The target is a TonB family protein from Pseudomonadota.

Target sequence: VSAAAYASQVHRILQSRTTALGLNARGNVSVSFAIDAAGRMASSGIIRSSGDDGVDHAIRTMLARSSFPAPPSGRFSGSVTIRIQ

Starting nanobody, numbered sequentially along its chain: QVQLQESGGGLVQAGGSLRLSCAASGSDLGNTAMGWYRQAPGKEREFVAGISRGGSTDYADSVKGRFTISRDNAKNTVYLQMNSLKPEDTAVYYCAVEITFTSSGPIQITLRVIYWGQGTQVTVSS

Structure prediction before any mutation:
Amino acid sequence: VSAAAYASQVHRILQSRTTALGLNARGNVSVSFAIDAAGRMASSGIIRSSGDDGVDHAIRTMLARSSFPAPPSGRFSGSVTIRIQ
Amino acid sequence: QVQLQESGGGLVQAGGSLRLSCAASGSDLGNTAMGWYRQAPGKEREFVAGISRGGSTDYADSVKGRFTISRDNAKNTVYLQMNSLKPEDTAVYYCAVEITFTSSGPIQITLRVIYWGQGTQVTVSS
Repeated sequence: VSAAAYASQVHRILQSRTTALGLNARGNVSVSFAIDAAGRMASSGIIRSSGDDGVDHAIRTMLARSSFPAPPSGRFSGSVTIRIQ
Repeated sequence: QVQLQESGGGLVQAGGSLRLSCAASGSDLGNTAMGWYRQAPGKEREFVAGISRGGSTDYADSVKGRFTISRDNAKNTVYLQMNSLKPEDTAVYYCAVEITFTSSGPIQITLRVIYWGQGTQVTVSS
């Protein structure tokens, strides 16, 4: 799996998981994260709060519980911005 | 796998110049921006300069007027011309490529991924 293909898989997983949360509040939250060699969320942190503690908490919890395919390089890092309209 | 190879670092006296190069190779990168970051001992990695595929540039305030970023799209290579170097420019300089994925719909997810080079040391002596 190429690095670009892996990143696309991560994007799809995050889309599915976030949509499943059923968030109703408008907001824009940015989170940094890293996935370890086992496909577990090794770290995550809010870069920019949505301004809604409920939204921020839901996103943080979802990320902490997420599993991913093993990264081809043994680690994957990125940031995600979630805009709820 | 995206691979990034920096070159052009070294030791230079204050007021001097260096030119960094970074060649990118690997799989399909999509719509990419390229850039340079640096990390001095004991500090966080910081943005230095970036350039879009179309040539739009952006610079950290600390380097404006002294550093110039450019790219050669045919060679997938980004350059950083560093003039009027100061001791505070001493750092490991990292080439970076940024890839973005964006979804549509009522909840929009934008994933940003940065791929990093191994870094090249720039040391500016007084």

The structures and binding effects described here, however plausible, are computed predictions and have not been measured.

The first mutant carries Q108E, in the binder's CDR3, where Q108 pairs backbone to backbone with target R83. The modelled complex bearing Q108E is likely about as tight as the starting one, which remains the running best. The glutamate keeps the pairing and adds a salt bridge to R83, perhaps to little effect because water competes for both charges.

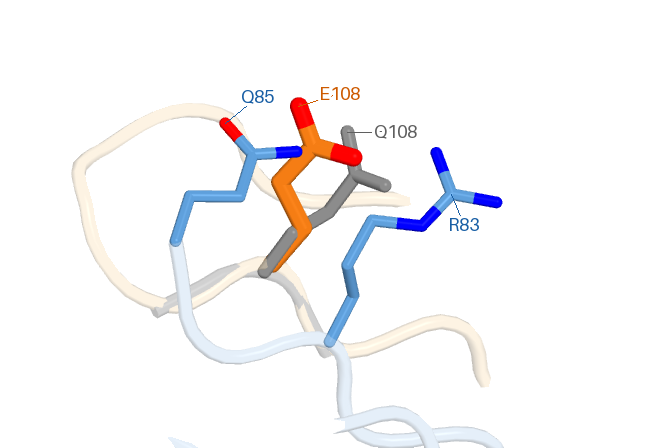
Q108E beside target R83 and Q85, with the old side chain gray, the new one orange and target residues blue. Here and below, any dashes link polar atoms that lie close in one sampled model; the text follows the consensus of the predictions, so the two can differ.

The next mutant combines S27N, F101L, L111W and Y115R. Binder F101 rests on target helix residues A7, S8 and H11, L111 sits against target V10, H11 and F33, and Y115 contacts and hydrogen-bonds to target A3. S27 has no lasting contact. Adding these mutations is expected to make binding much weaker. No reliable bound arrangement emerges. Tryptophan may be too bulky for the space at 111, but its effect cannot be separated from the others.

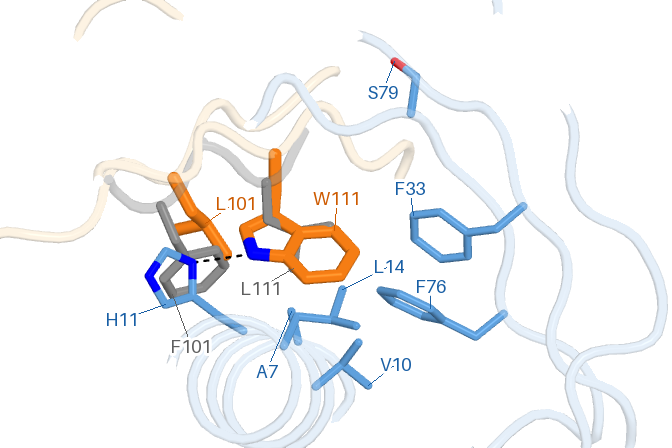
L111W and F101L with target A7, V10, H11, L14 and F33.

P106R, Q108E, I109V and I114P come together in CDR3. The backbones of binder P106 and Q108 pair with target Q85 and R83, I109 lies among target H11, Q15, T18 and I82, and I114 has no stable partner. With these mutations, the predicted association seems to improve, and all four enter the running best.

R106 keeps its backbone pairing, lies along target Q85 and hydrogen-bonds to the backbone of target L23. E108 forms its salt bridge, V109 now meets target L14, and P114 grazes target S77 and G78. Binder I107 gains target I84, while Y115 loses its hold on A3. Since Q108E alone changed little, the arginine's reach or a better fit around 109 may contribute, though neither is isolated.

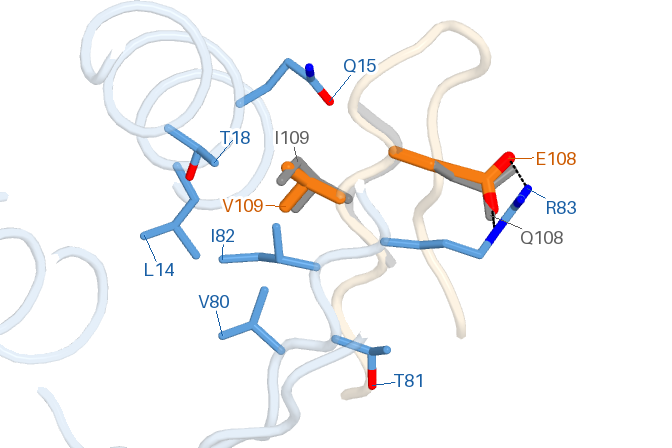
I109V and Q108E with target L14, Q15, T18, I82 and R83.

This mutant has T102S, R106G, E108D and R112I. Binder T102 only brushes target H11, R106 reaches target L23 and Q85, and E108 bridges to target R83. R112 pairs with the backbone of target S79 and hydrogen-bonds to target T81. The modelled complex is likely looser than with the running best. Backbone pairing survives, but the side-chain links to L23, Q85, R83 and T81 disappear, suggesting that the pairing alone is not enough.

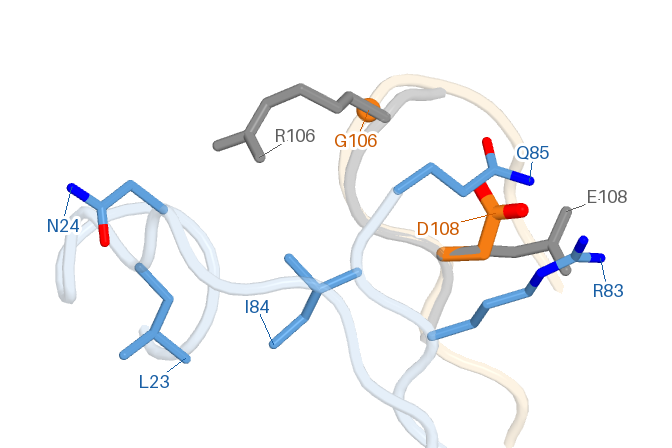
E108D and R106G with target L23, R83 and Q85.

Next are G105D, I107L, V109I and R112L. Binder G105 makes a backbone hydrogen bond to target Q85, I107 engages target Q15 and I84, V109 nestles between the target's helix and strand residue I82, and R112 holds target S79 and T81. Adding this set should make predicted binding much weaker. The binder has no dependable placement, so contacts cannot explain the loss. Possibly the loop needs glycine's flexibility at 105, and leucine at 112 cannot supply arginine's side-chain hydrogen bond.

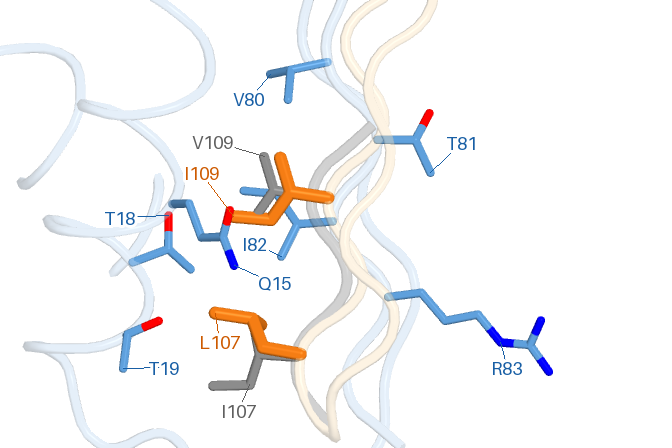
V109I and I107L with target Q15, T18, T19 and I82.

G30S, T32S and A33T in CDR1 accompany R53Y in CDR2. None of these binder residues stays in touch with the target. With them mutated, the computed association seems to improve, and all four are carried forward. The new side chains make no lasting contact either, and only binder Q1 gains one, against target A3. The contacts hardly explain the result, which might reflect better support for CDR3.

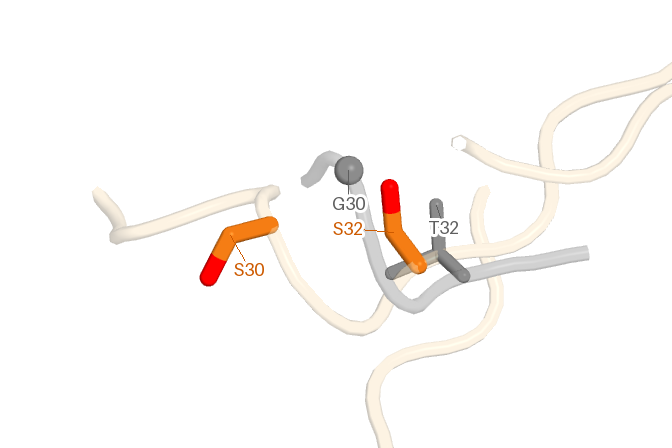
G30S and T32S, with no target residue near enough to draw.

The following mutant bears T33I, T57A, T102R and P114V. Binder T33 and T57 are off the interface, T102 skims target H11, and P114 skims target S77 and G78. The modelled complex is likely no different in strength from the running best, which stays. R102 remains marginal and the other three have no steady contact. Binder E108 settles against target R83 while Q1 leaves target A3. These peripheral positions appear tolerant.

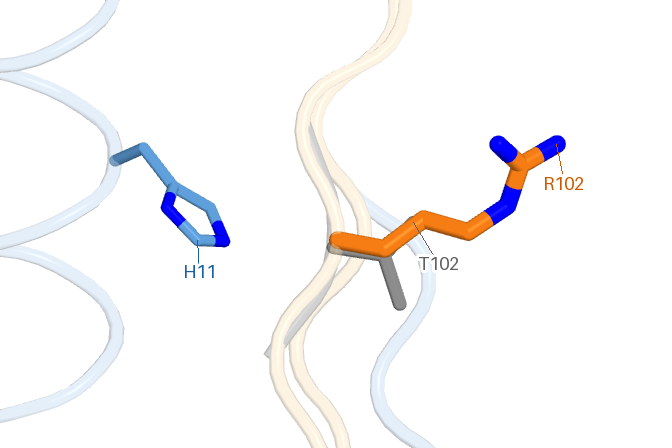
T102R beside target H11.

T102F, I107V, T110Q and L111G all fall in CDR3. Binder T102 is at the edge of target H11, I107 leans on target I84, T110 pairs with the backbone of target T81, and L111 covers target V10, H11 and F33. Adding them is predicted to weaken binding greatly. No convincing complex forms. Glycine at 111 is a plausible cause, since it would leave a hydrophobic patch unfilled and make the strand floppier, but it is not tested alone.

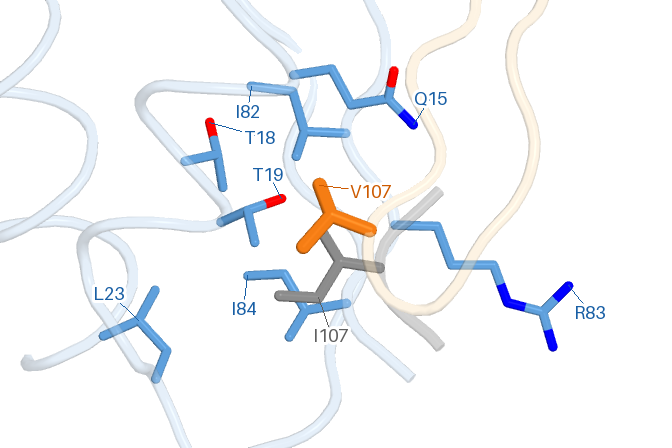
I107V with target Q15, T18, T19 and I84.

R112L now comes by itself, replacing the binder arginine that pairs with the backbone of target S79 and hydrogen-bonds to target T81. With R112L, the predicted association seems to deteriorate. The S79 pairing persists and the T81 bond is gone. This part of the target's strand is polar, which probably suits a long hydrogen-bond donor better than a nonpolar side chain.

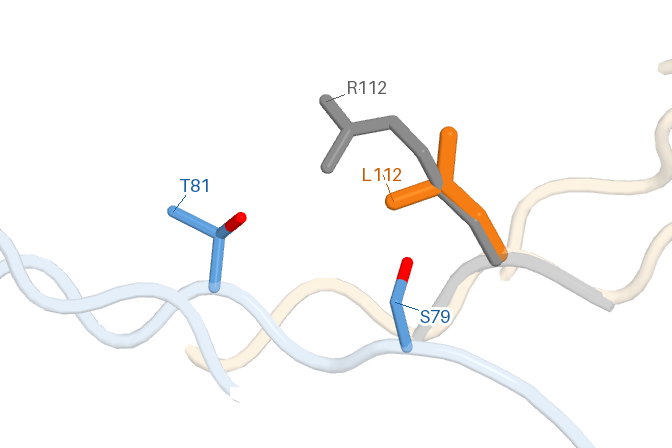
R112L with target S79 and T81.

The next set is T102Y, S103H, E108L and T110Y. Binder T102 lightly touches target H11, S103 rests on target Q15, and E108 and T110 pair with the backbones of target R83 and T81. The modelled complex is likely looser than with the running best. Both pairings remain, L108 lies against R83, and Y102 stays marginal. H103 trades Q15 for H11, and binder R106 no longer lies along target Q85. The larger side chains may disturb the loop's tip.

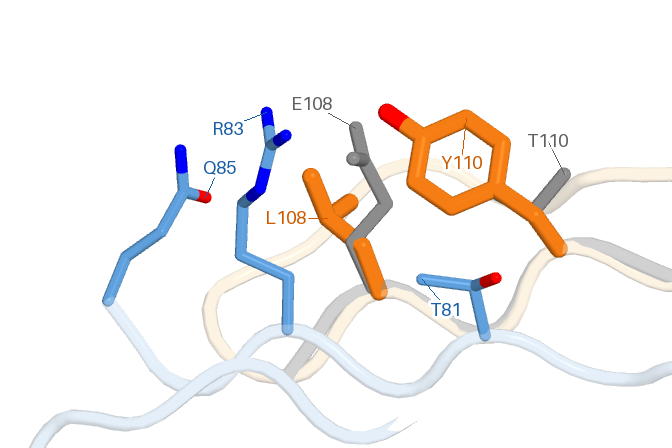
E108L and T110Y with target T81, R83 and Q85.

T57A, I99L, S104R and P114D follow. Of these binder residues, only P114 approaches the target, near S77 and G78. Adding the set should leave predicted binding about the same, so it is not kept. L99 reaches target A4 and binder L111 gains target A7, while the other new residues find no partner. Binder Q1, R106 and R112 give up contacts with target A3, Q85 and T81, respectively, so gains and losses may cancel.

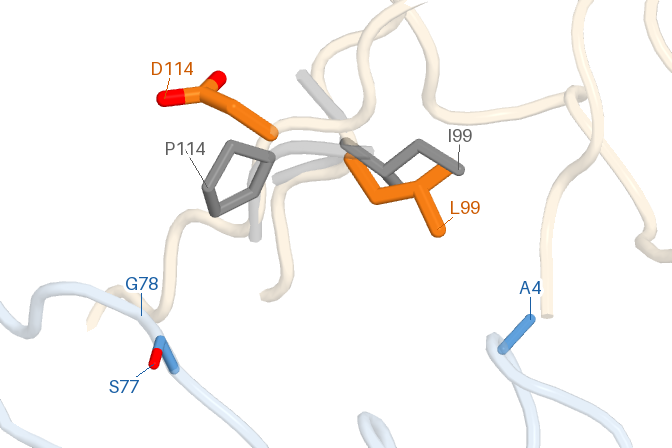
P114D and I99L with target A4, S77 and G78.

This mutant brings I107L, L111H, R112N and P114L. Binder I107 contacts target I84, L111 sits against target V10, H11 and F33, R112 binds target S79 and T81, and P114 is peripheral. With these mutations, the computed association seems to deteriorate sharply. The binder cannot be placed with confidence. A polar histidine probably suits the hydrophobic site at 111 poorly, and losing R112 may compound the damage.

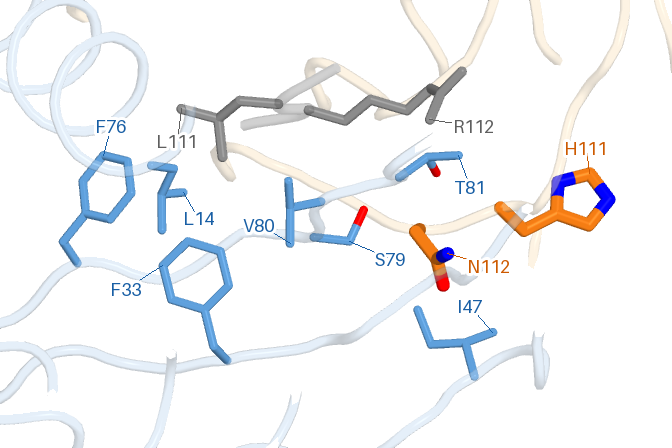
L111H and R112N, laid onto the earlier design's pose, with target L14, F33, S79 and T81.

T102L, I107L, E108Q and V109I are next. Binder T102 brushes target H11, I107 meets target I84, E108 pairs with target R83, and V109 touches target L14, Q15, T18 and I82. The modelled complex is likely about as tight as with the running best, which is retained. L107 turns toward target T18 and T19, I109 exchanges L14 for side-chain contact with H11, Q108 keeps the pairing, and L102 remains marginal. These conservative swaps appear tolerable, which points toward G105D and R112L in the earlier mutant sharing I107L and V109I.

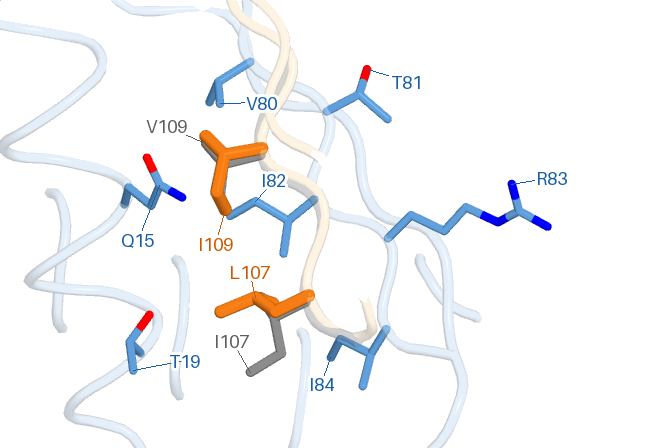
V109I and I107L with target Q15, T19, I82 and I84.

Another mutant joins F101L, R106S, E108W and P114Y. Binder F101 spans target A7, S8 and H11, R106 holds target L23 and Q85, E108 pairs with target R83, and P114 skirts target S77 and G78. Adding these is expected to make binding weaker. L101 hydrogen-bonds to H11 through its backbone but loses S8, S106 and W108 keep only backbone pairing, and Y114 finds no partner. Binder V109 and R112 also lose target L14 and T81. New contacts from binder I107 and Y115 apparently do not make up for this thinner coverage.

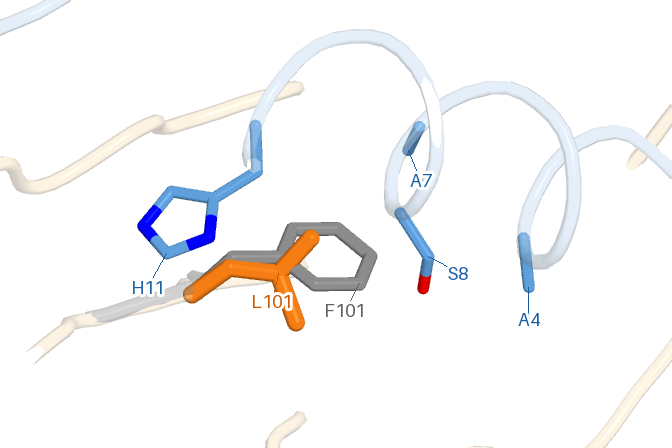
F101L with target A4, A7, S8 and H11.

Then come S103L, R106K, V113L and Y115L. Binder S103 lies on target Q15, R106 reaches target L23 and Q85, V113 sits against target F76, and Y115 faintly touches target A3 and A7. With these mutations, the predicted association seems to deteriorate greatly. The binder shifts: L103 takes over A7, S8 and H11, while F101 slides to target A3 and A4. K106 moves to Q15 and loses its Q85 pairing, L113 keeps F76, and L115 is unengaged. A hydrophobic residue at 103 may compete for F101's site and pull the loop out of register.

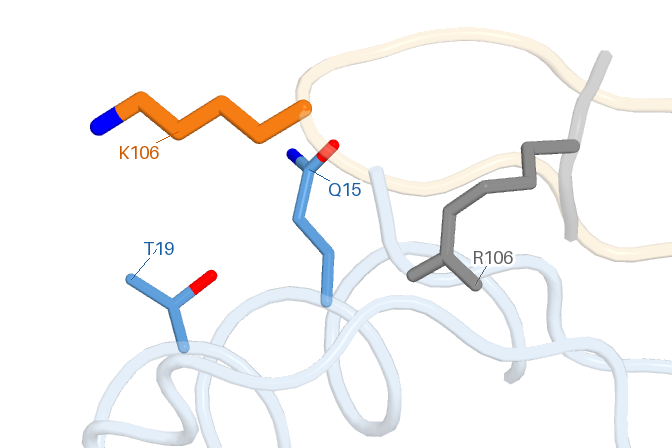
R106K with target Q15 and T19, the old binder laid onto the new pose.

I99L is tried on its own, at a CDR3 position where isoleucine has no steady target contact. The modelled complex bearing I99L is likely tighter, and this mutant becomes the running best. L99 meets target A4, as do binder F101 and, through a hydrogen bond to A4's backbone, binder S27. Binder L111 gains target A7, while Q1 leaves target A3. Leucine branches farther from the backbone than isoleucine, which may let it reach the small alanine and seat its neighbours. Its earlier companion mutations may have masked this benefit.

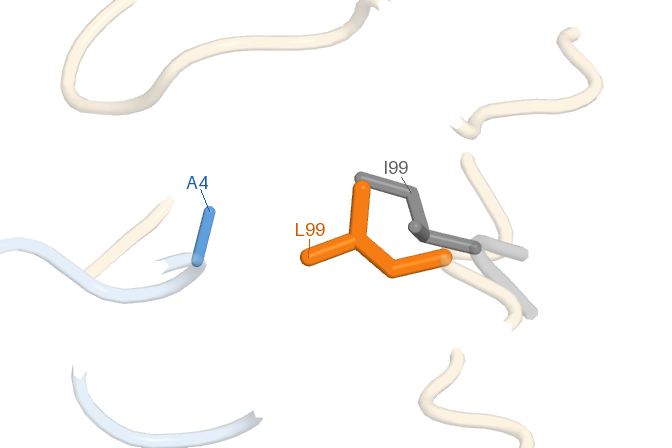
I99L beside target A4.

The next mutant has F101W, G105N, E108Y and T110N. Binder F101 covers target A4, A7, S8 and H11, and G105 grazes target Q85. E108 binds target R83 and Q85, and T110 pairs with target T81. Adding these mutations should make predicted binding much weaker. W101 covers the same residues but lacks F101's backbone hydrogen bond to H11, and N105 only brushes target Q15. Strand pairing persists, but Y108 loses the salt bridge and the Q85 bond. Binder V109 loses target L14 and T18, and R112 loses T81, suggesting a poorer fit along the whole loop.

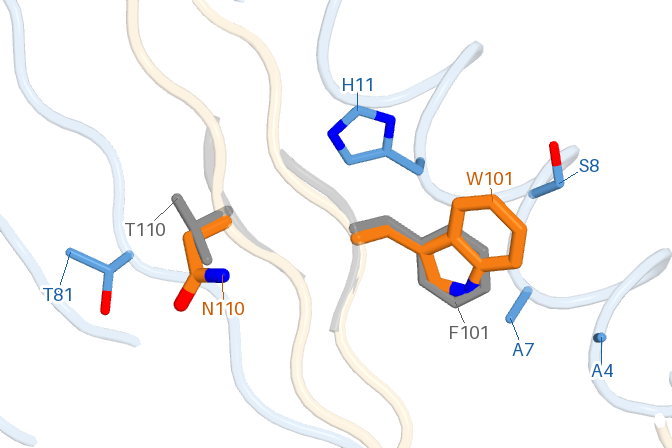
F101W and T110N with target A4, A7, S8, H11 and T81.

G26A, L99T, F101L and E108I come together. Binder G26 skims target S2 and A3, L99 touches target A4, F101 spans the target helix from A4 to H11, and E108 binds target R83 and Q85. With these mutations, the computed association seems to deteriorate. A26 and T99 have no lasting contact, L101 keeps only A7 and H11, and I108 lies against R83 without a salt bridge. The contacts that binder S27 and L111 gained with I99L vanish too, so a weaker grip on the helix is a likely contributor.

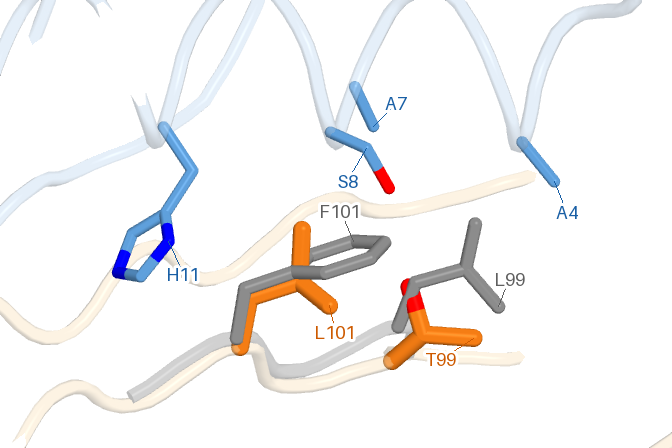
F101L and L99T with target A4, A7, S8 and H11.

The best design overall carries G30S, T32S, A33T, R53Y, I99L, P106R, Q108E, I109V and I114P. It is predicted to bind far better than the starting nanobody, with moderate confidence in the modelled interface.

Final sequence: QVQLQESGGGLVQAGGSLRLSCAASGSDLSNSTMGWYRQAPGKEREFVAGISYGGSTDYADSVKGRFTISRDNAKNTVYLQMNSLKPEDTAVYYCAVELTFTSSGRIEVTLRVPYWGQGTQVTVSS

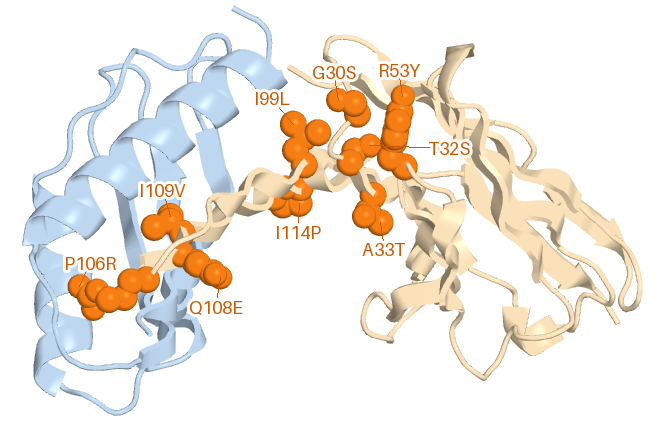
The whole final complex, with the target pale blue, the binder pale orange and side chains that differ from the start as orange spheres.

Against this target, the predictions favor a CDR3 that pairs as a strand, with binder positions 106, 108, 110 and 112 alongside target Q85, R83, T81 and S79. The intervening side chains should be aliphatic: isoleucine or leucine at 107, valine or isoleucine at 109, leucine at 111 against target V10, H11 and F33, and valine at 113 against target F76. On the target's helix, the predictions favor leucine at binder 99 beside A4, phenylalanine at 101 and a small serine at 103. They also favor arginine at 112, near target T81, and at 106, reaching target L23. Glutamate at 108 complements target R83, although glutamine appears to serve about as well.

The evidence is cleanest for L99 and R112, each tested by a single mutation. Other cautions come from combined mutants: avoid bulky, polar or absent side chains at 111, replacements for F101 or G105, and large residues at 103. Positions 102 and 114 appear more forgiving, and CDR1 and CDR2 changes can improve predicted binding without touching the target.